# Substitutions in a minibinder against a bacterial flavodoxin family protein

The starting design was a 71-residue helical minibinder that rested its second and third helices against a bacterial flavodoxin family protein. All structures and binding effects described here were computed rather than measured.

Starting design: NAYGFTPEQEKAVEAELKKQYKKYKKAKTYEEKNEVAHQARKALFKIALKKKLTGEQFFYVEKRNIKRAAQ

Target: MKTLVIVSHPYPEQSIATKALQQIAEKTVDATVRNLEALYGSDINGFDVAAEQKAAEAADRIVFLFPVHWFNLTPMLKAYLNRVWTYGWAFGPNGIALKDKEMQIVVTAGANEFTYSEEGIIRSTMAEVLSPMKASALYIGMKYNQPLAFYEAMGATGETISFLQKTFAERLDMSLGSVIQE

Predicted starting complex, target first:
Amino acid sequence: MKTLVIVSHPYPEQSIATKALQQIAEKTVDATVRNLEALYGSDINGFDVAAEQKAAEAADRIVFLFPVHWFNLTPMLKAYLNRVWTYGWAFGPNGIALKDKEMQIVVTAGANEFTYSEEGIIRSTMAEVLSPMKASALYIGMKYNQPLAFYEAMGATGETISFLQKTFAERLDMSLGSVIQE
Amino acid sequence: NAYGFTPEQEKAVEAELKKQYKKYKKAKTYEEKNEVAHQARKALFKIALKKKLTGEQFFYVEKRNIKRAAQ
Repeated sequence: MKTLVIVSHPYPEQSIATKALQQIAEKTVDATVRNLEALYGSDINGFDVAAEQKAAEAADRIVFLFPVHWFNLTPMLKAYLNRVWTYGWAFGPNGIALKDKEMQIVVTAGANEFTYSEEGIIRSTMAEVLSPMKASALYIGMKYNQPLAFYEAMGATGETISFLQKTFAERLDMSLGSVIQE
Repeated sequence: NAYGFTPEQEKAVEAELKKQYKKYKKAKTYEEKNEVAHQARKALFKIALKKKLTGEQFFYVEKRNIKRAAQ
């Protein structure tokens, strides 16, 4: 089984949890890591579309690892979808390149999980916040795995970081089709 | 159980979830509920370490805690 891990964090010095999770992906057999800011900086026009499409085609599962800033994707991750997941490749006539592949969202959040509840201040769950990604996956024929969300990630240290890493490693070790679908 | 909890793990988790649910019922303001949620996560994480829960098991426990807080 081959996994592609797309990492995006716009602020490298503030990416402690995201970076720790990326390190797990880098140690995982049959996982390829592509950090969008490391490859392209902040240049939304600079994607090597052919290289990114080739990497995605080779994978059975695509993982998106990013912080949920302002309840949304990072700028480079949104740009990746717009520029790489193109008509005639990802969708449209003969656009079946991602069909039957698994999408796995892995996010960090600064706020606690209660914030992401009906009684919390945003009155929306993380599943609702991520629903545009679920819609995208289903629209193009991908299987959408239950997301991993790591709350209160700012300032996480020691045992908390190790536990996040263990949890992600466990998810990456799970067989295709064994993750609960969202 | 799909997550493979042992009876000992399940007993410890359920006891703590019941304790936290009682605290949520007593909390009246947003600030009080948010504090209960913060302390609940800390207590459940200590149980996860002590009872050697997997990450998937702990993820499930956190989701149950928040669902009970919303009831």

At one end of the site, binder residues Y30, K33, N34, A37 and I66 surrounded target F114, with binder E62 near target E113. At the other, binder F45 and F58 lay against target F163, while the turn into helix 3 met target K166, E170 and R171. Below, residues numbered above 100 belong to the target and all others to the binder. The template is the best design at each stage.

## Design 1: N34F

N34F reduced predicted binding, and the starting design remained the template. In helix 2, N34 had hydrogen-bonded to target N112 and rested against F114. A phenyl side chain cannot form such a bond, which may have contributed, but the variant could not be placed reliably enough to establish a cause.

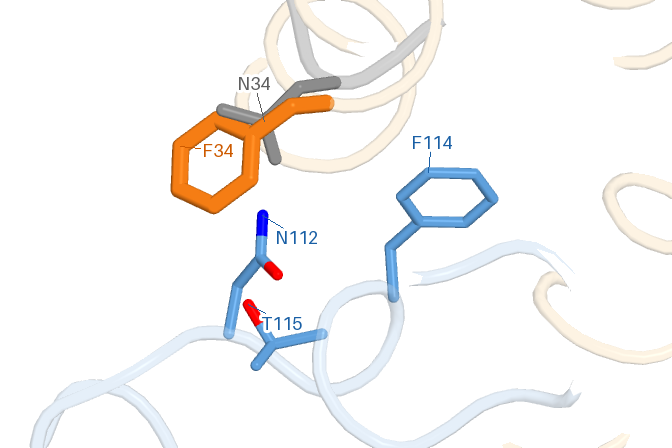
N34F beside target N112, F114 and T115, with the old side chain in gray, the new one in orange and target residues in blue. Only one of the repeated predictions is pictured each time, with dashes for its possible hydrogen bonds; the text follows the consensus of the predictions, so the two can differ.

## Design 2: G55Y

The G55Y variant was expected to be a much weaker binder and was set aside. G55, at the start of helix 3, had made a backbone hydrogen bond to target E170. No dependable binding mode emerged with tyrosine. So close an approach of the backbone probably left no room for a large ring.

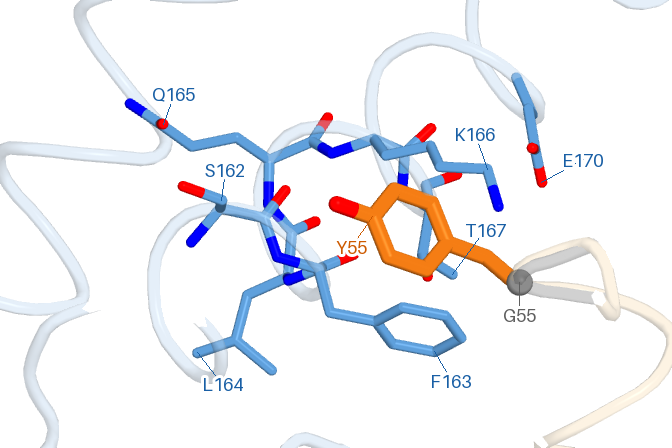
G55Y laid onto the template's pose, near target F163, K166, T167 and E170.

## Design 3: E62T

With E62T, predicted binding was greatly improved, and this design became the template. E62 in helix 3 had held its negative charge close to that of target E113, whereas the short, neutral threonine only grazed that residue. Relief of repulsion was therefore the likely benefit. Nearby, binder F59 shifted from target Q146 to L148.

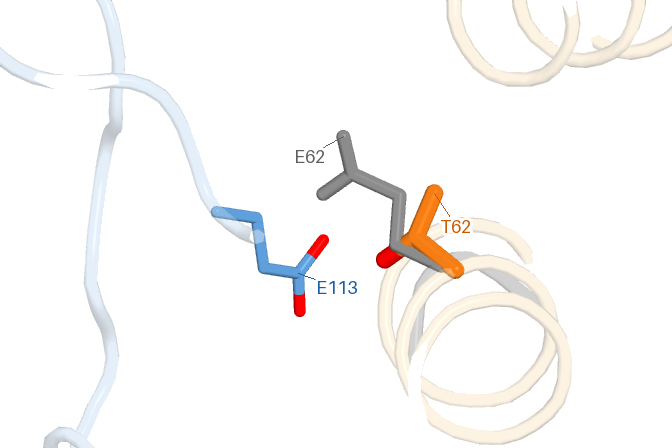
E62T beside target E113.

## Design 4: A70R

A70R left predicted binding essentially unchanged and was not kept. Near the end of helix 3, alanine had scarcely reached target E118 and E119, while arginine lay against E118 and formed a salt bridge with it. Binder Y24 and Y30 gained contacts, and A69 lost its contact with target F114. A salt bridge at the rim may add little because water competes for both charges.

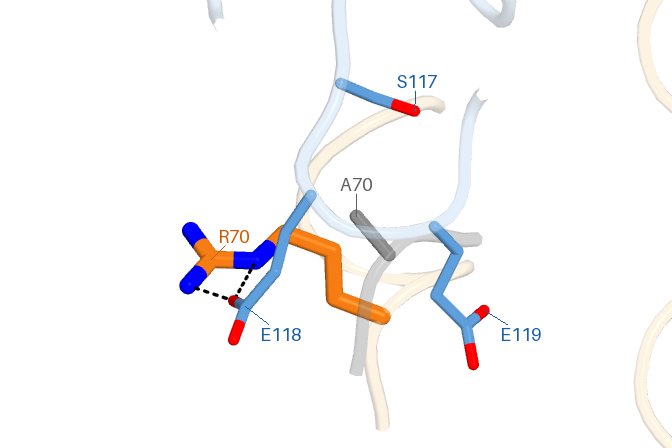
A70R with target S117, E118 and E119.

## Design 5: K33Y/A48V

The pair K33Y/A48V was predicted to be severely damaging and was discarded. These helix 2 positions lay at opposite ends of the site, K33 against target F114 and A48 against F163. Either bulkier replacement could have crowded the interface, but the modelled complex was uncertain and neither substitution was examined alone.

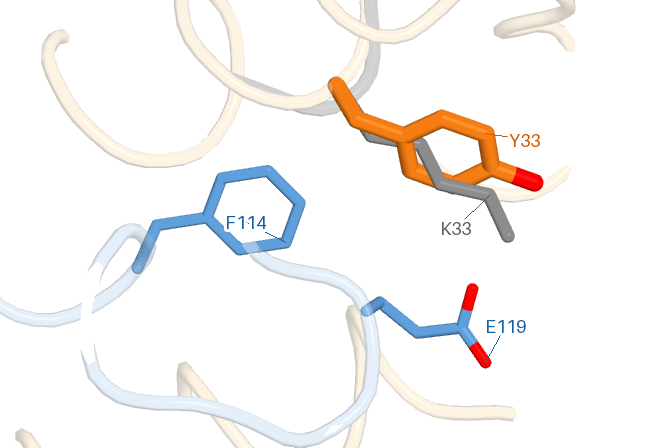
K33Y near target F114 and E119.

## Design 6: L53D

Predicted binding fell sharply with L53D, so the template stood. L53, in the loop before helix 3, had made a backbone hydrogen bond to target K166. Aspartate offers the same backbone groups, yet the variant had no well-defined placement. Exchanging a hydrophobic side chain for a charged one may have unsettled the turn that presented them.

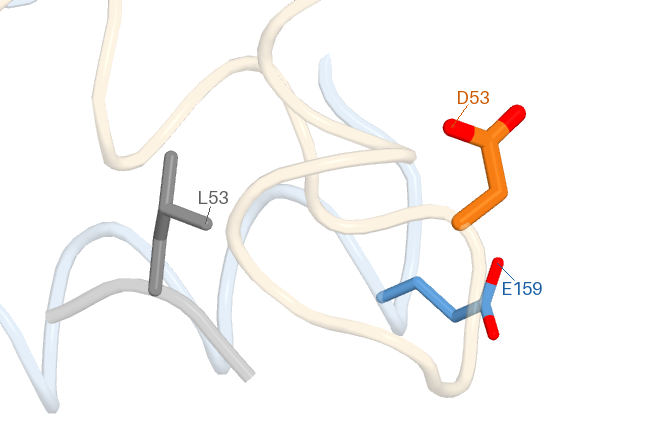
L53D superimposed on the template's pose, with target E159.

## Design 7: E56W/F58L

Combining E56W and F58L gave a design expected to bind far more weakly, and it was dropped. In helix 3, E56 had formed a salt bridge with target R171, a backbone hydrogen bond to E170 and a contact with M174, while F58 had leaned on F163. The pair removed both a complementary charge and an aromatic partner for F163. Without a trustworthy model of the complex, this design alone could not show which mattered.

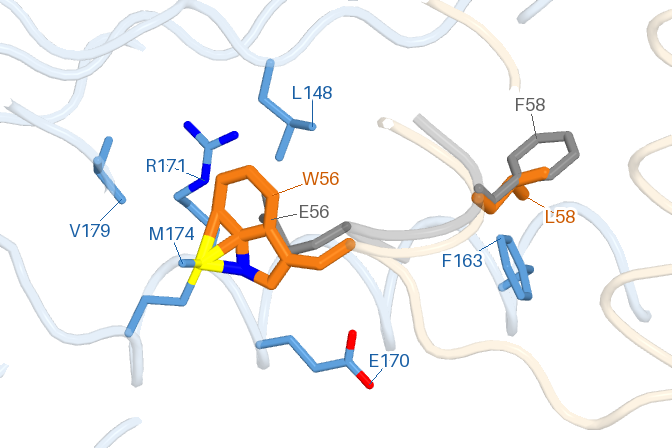
E56W/F58L among target L148, F163, E170, R171 and M174.

## Design 8: F58L

On its own, F58L greatly reduced predicted binding and was rejected. Leucine still touched target F163, but binder N34 lost its packing against F114 and K63 its hydrogen bond to Q146. A flat aromatic ring probably seated the helix on F163 better than a smaller, branched side chain. F58L could thus have accounted for the loss in design 7, leaving the effect of E56W unknown.

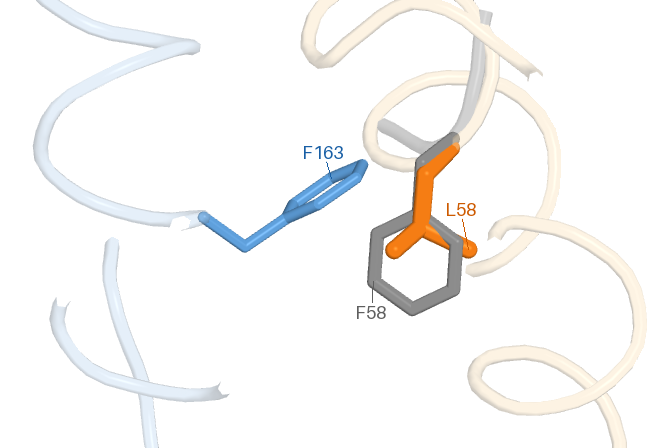
F58L against target F163.

## Design 9: N34F

N34F, now made on the template carrying E62T, was predicted to be tolerated, without a gain that would carry it forward. Phenylalanine traded the hydrogen bond to target N112 for packing on that residue and stayed against F114. Binder Y30 gained a hydrogen bond to the I121 backbone, while A69 lost touch with F114. The contrast with design 1 suggested that the cost of this substitution depended on the rest of the interface.

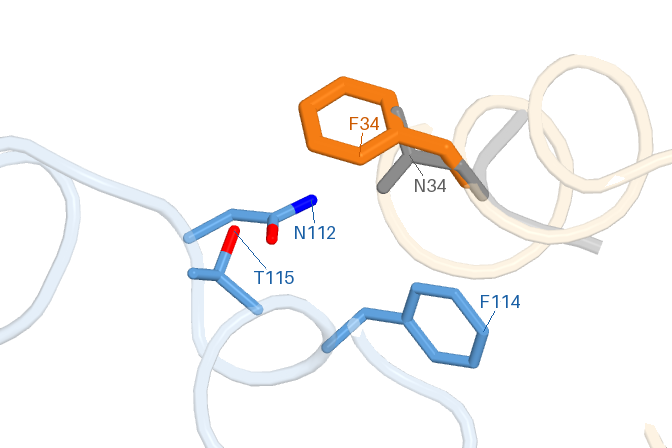
N34F with target N112, F114 and T115.

## Design 10: N34L/F59Q

N34L/F59Q improved predicted binding, and both substitutions entered the template. L34 lay against target N112 and F114 and made a backbone hydrogen bond to N112. In helix 3, Q59 preserved the contact with L148 and added a hydrogen bond to the backbone of A149, in a target strand, which a phenyl ring cannot do. Binder Y30 also bonded to the I121 backbone, and F45 reached T160. Either substitution, or both, could have supplied the benefit.

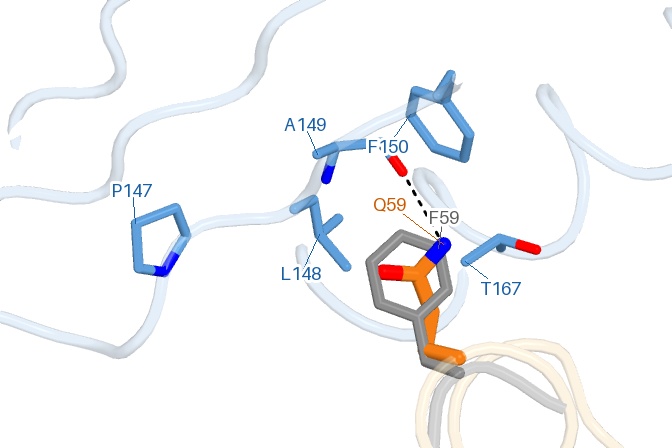
F59Q beside target P147, L148, A149, F150 and T167.

## Design 11: L49V

L49V made no appreciable difference to predicted binding and was not adopted. L49 in helix 2 had only brushed target E159 and F163, and valine brushed E159 alone. Binder F45 also lost its contact with T160. Position 49 appeared too peripheral for a modest shortening to matter.

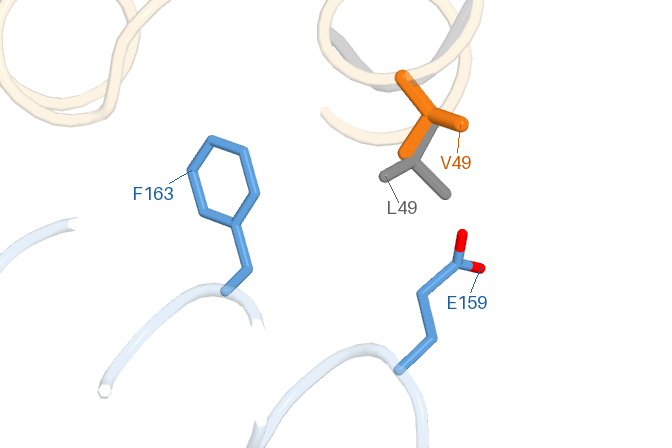
L49V near target E159 and F163.

## Design 12: Y60D

The Y60D design was expected to be a weaker binder, and the template was retained. Y60 in helix 3 had made only glancing contact with target E182, and aspartate made no persistent contact. Although T62 gained a hydrogen bond to E113, binder A2 lost its packing on I180, and Y3 its hydrogen bonds to Q146 and E182. The tyrosine may have supported the binder's N-terminus, or the new charge may have been unfavorable near E182.

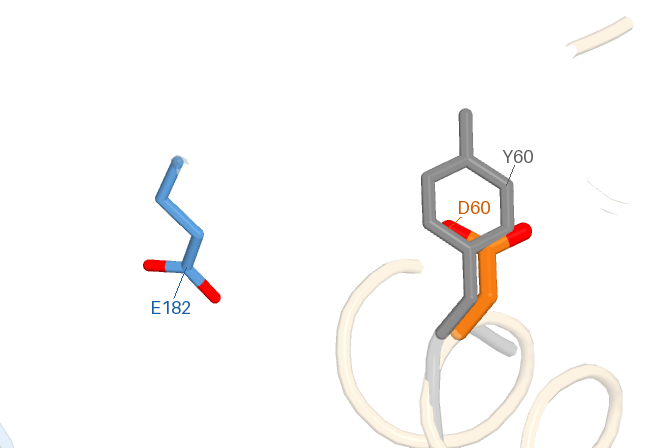
Y60D with target E182.

## Design 13: F58Y

Predicted binding was about the same with F58Y, so phenylalanine stayed. Tyrosine rested on target F163 as the original ring had. Taken with F58L, this suggested that the position needed an aromatic ring and could accommodate an added hydroxyl.

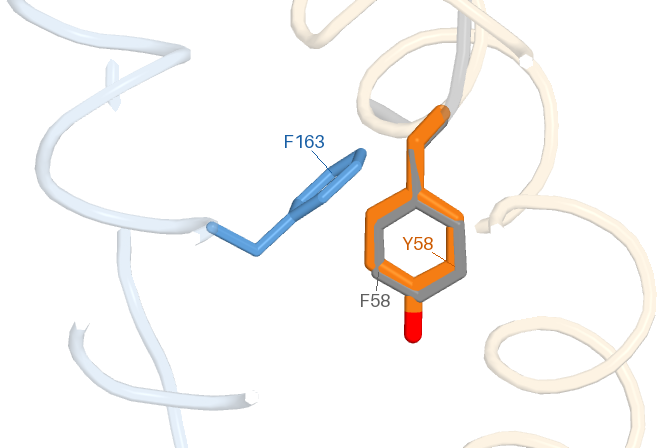
F58Y against target F163.

## Design 14: E56Q/A70Q

E56Q/A70Q was predicted to be neutral, and neither substitution was kept. Q56 gave up the salt bridge with target R171 and the backbone bond to E170, but stayed on M174 and engaged I180 through packing and a hydrogen bond to its backbone. Q70 kept alanine's contact with E119 and bonded to the backbones of E118 and E119. Elsewhere, binder T62 gained a contact, while A2, Y3 and A37 lost contacts. The salt bridge was either dispensable or offset by the new interactions.

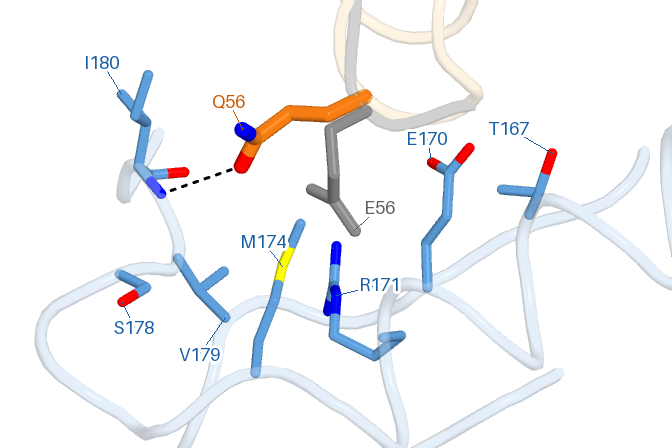
E56Q among target E170, R171, M174 and I180.

## Design 15: A2S

With A2S, predicted binding was effectively unchanged, as was the template. A2 in the N-terminal loop had lain against target I180, which the more polar serine only skimmed. This small hydrophobic contact seemed to contribute little by itself.

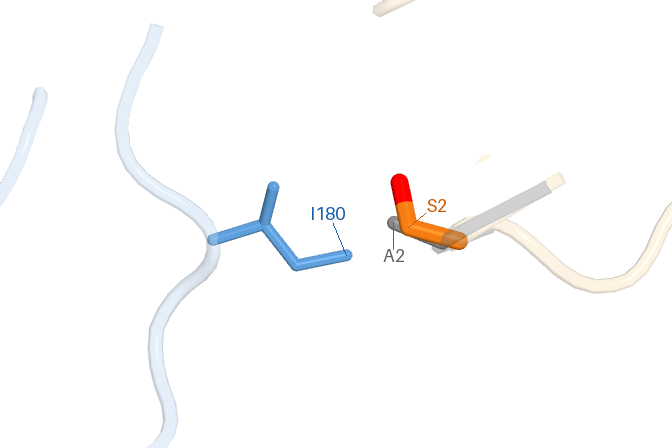
A2S beside target I180.

## Design 16: L34V/F58L

A large drop in predicted binding followed L34V/F58L, and the pair was discarded. The shorter V34 kept its interactions with target N112 but no longer reached F114, while L58 remained on F163. Binder A2 and Y3 lost contacts, although R41 gained a salt bridge with E152. Because F58L alone had been very costly on an earlier template, the loss could not be assigned to L34V.

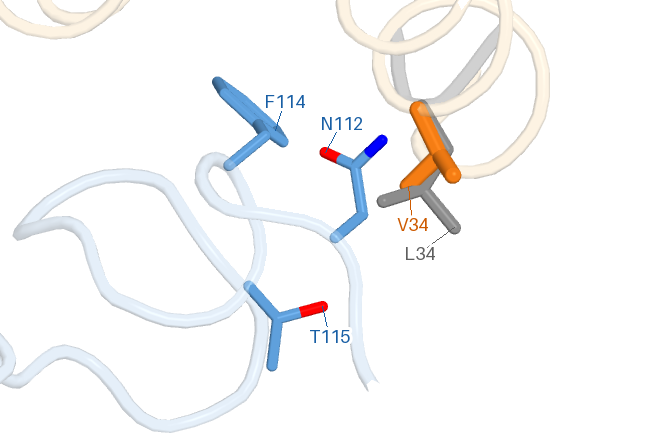
L34V with target N112, F114 and T115.

## Design 17: A69F

A69F was predicted to be advantageous and joined the template. Alanine, near the end of helix 3, had already touched target F114, and phenylalanine offered it a broader, aromatic surface. Binder Y24 in helix 1 now also met F114 and hydrogen-bonded to E119, while T62 bonded to E113. Fuller enclosure of F114 was a plausible source of the gain.

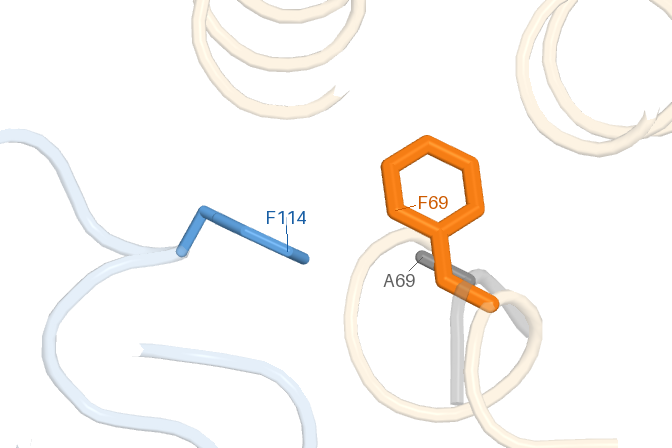
A69F against target F114.

## Design 18: F45D

F45D strongly reduced predicted binding and was not retained. F45 in helix 2 had rested on target E159 and F163, and the variant could not be positioned with confidence. Aspartate presumably uncovered the F163 ring while bringing a like charge toward E159.

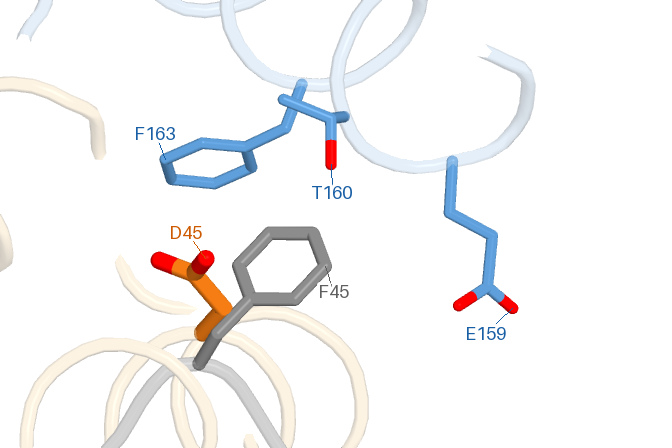
F45D near target E159, T160 and F163.

## The best design and what the target favors

Design 17, carrying N34L/F59Q/E62T/A69F, was the best overall. Its interface was modelled with confidence, and it was expected to be a much stronger binder than the starting design.

Final design: NAYGFTPEQEKAVEAELKKQYKKYKKAKTYEEKLEVAHQARKALFKIALKKKLTGEQFQYVTKRNIKRFAQ

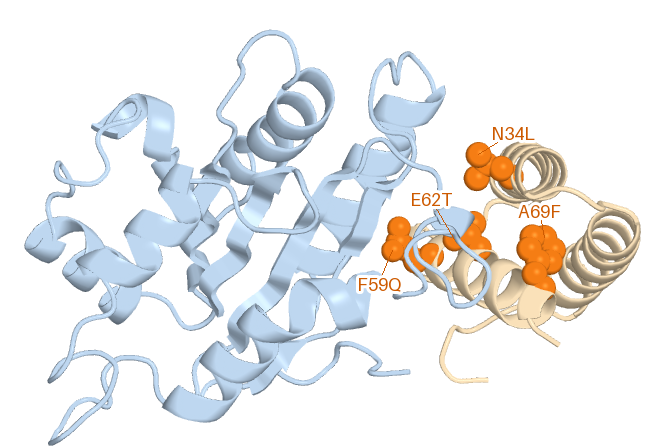
The whole final complex, with the target in pale blue, the binder in pale orange and the side chains of N34L/F59Q/E62T/A69F as orange spheres.

The predictions favor a binder that covers both target F114 and F163. Around F114, binder Y24, Y30, K33, L34, A37, I66 and F69 provide aromatic and aliphatic surfaces, with phenylalanine preferred to alanine at 69. At F163, they favor phenylalanine at binder position 45 and phenylalanine or tyrosine at 58. Between these patches, position 62 is better small and neutral than acidic opposite target E113. Glutamine at 59 can bond to the target strand, although its benefit was seen only together with leucine at 34.

The predictions also favor keeping L53 and G55 in the turn beside target K166 and E170, along with Y60 in helix 3. They argue against aspartate at 45, 53 or 60, a large ring at 55, leucine at 58 and the K33Y/A48V pair. Peripheral binder positions 2, 49 and 70 accepted the substitutions examined, but extra polar contacts at position 70 brought no evident gain in predicted binding.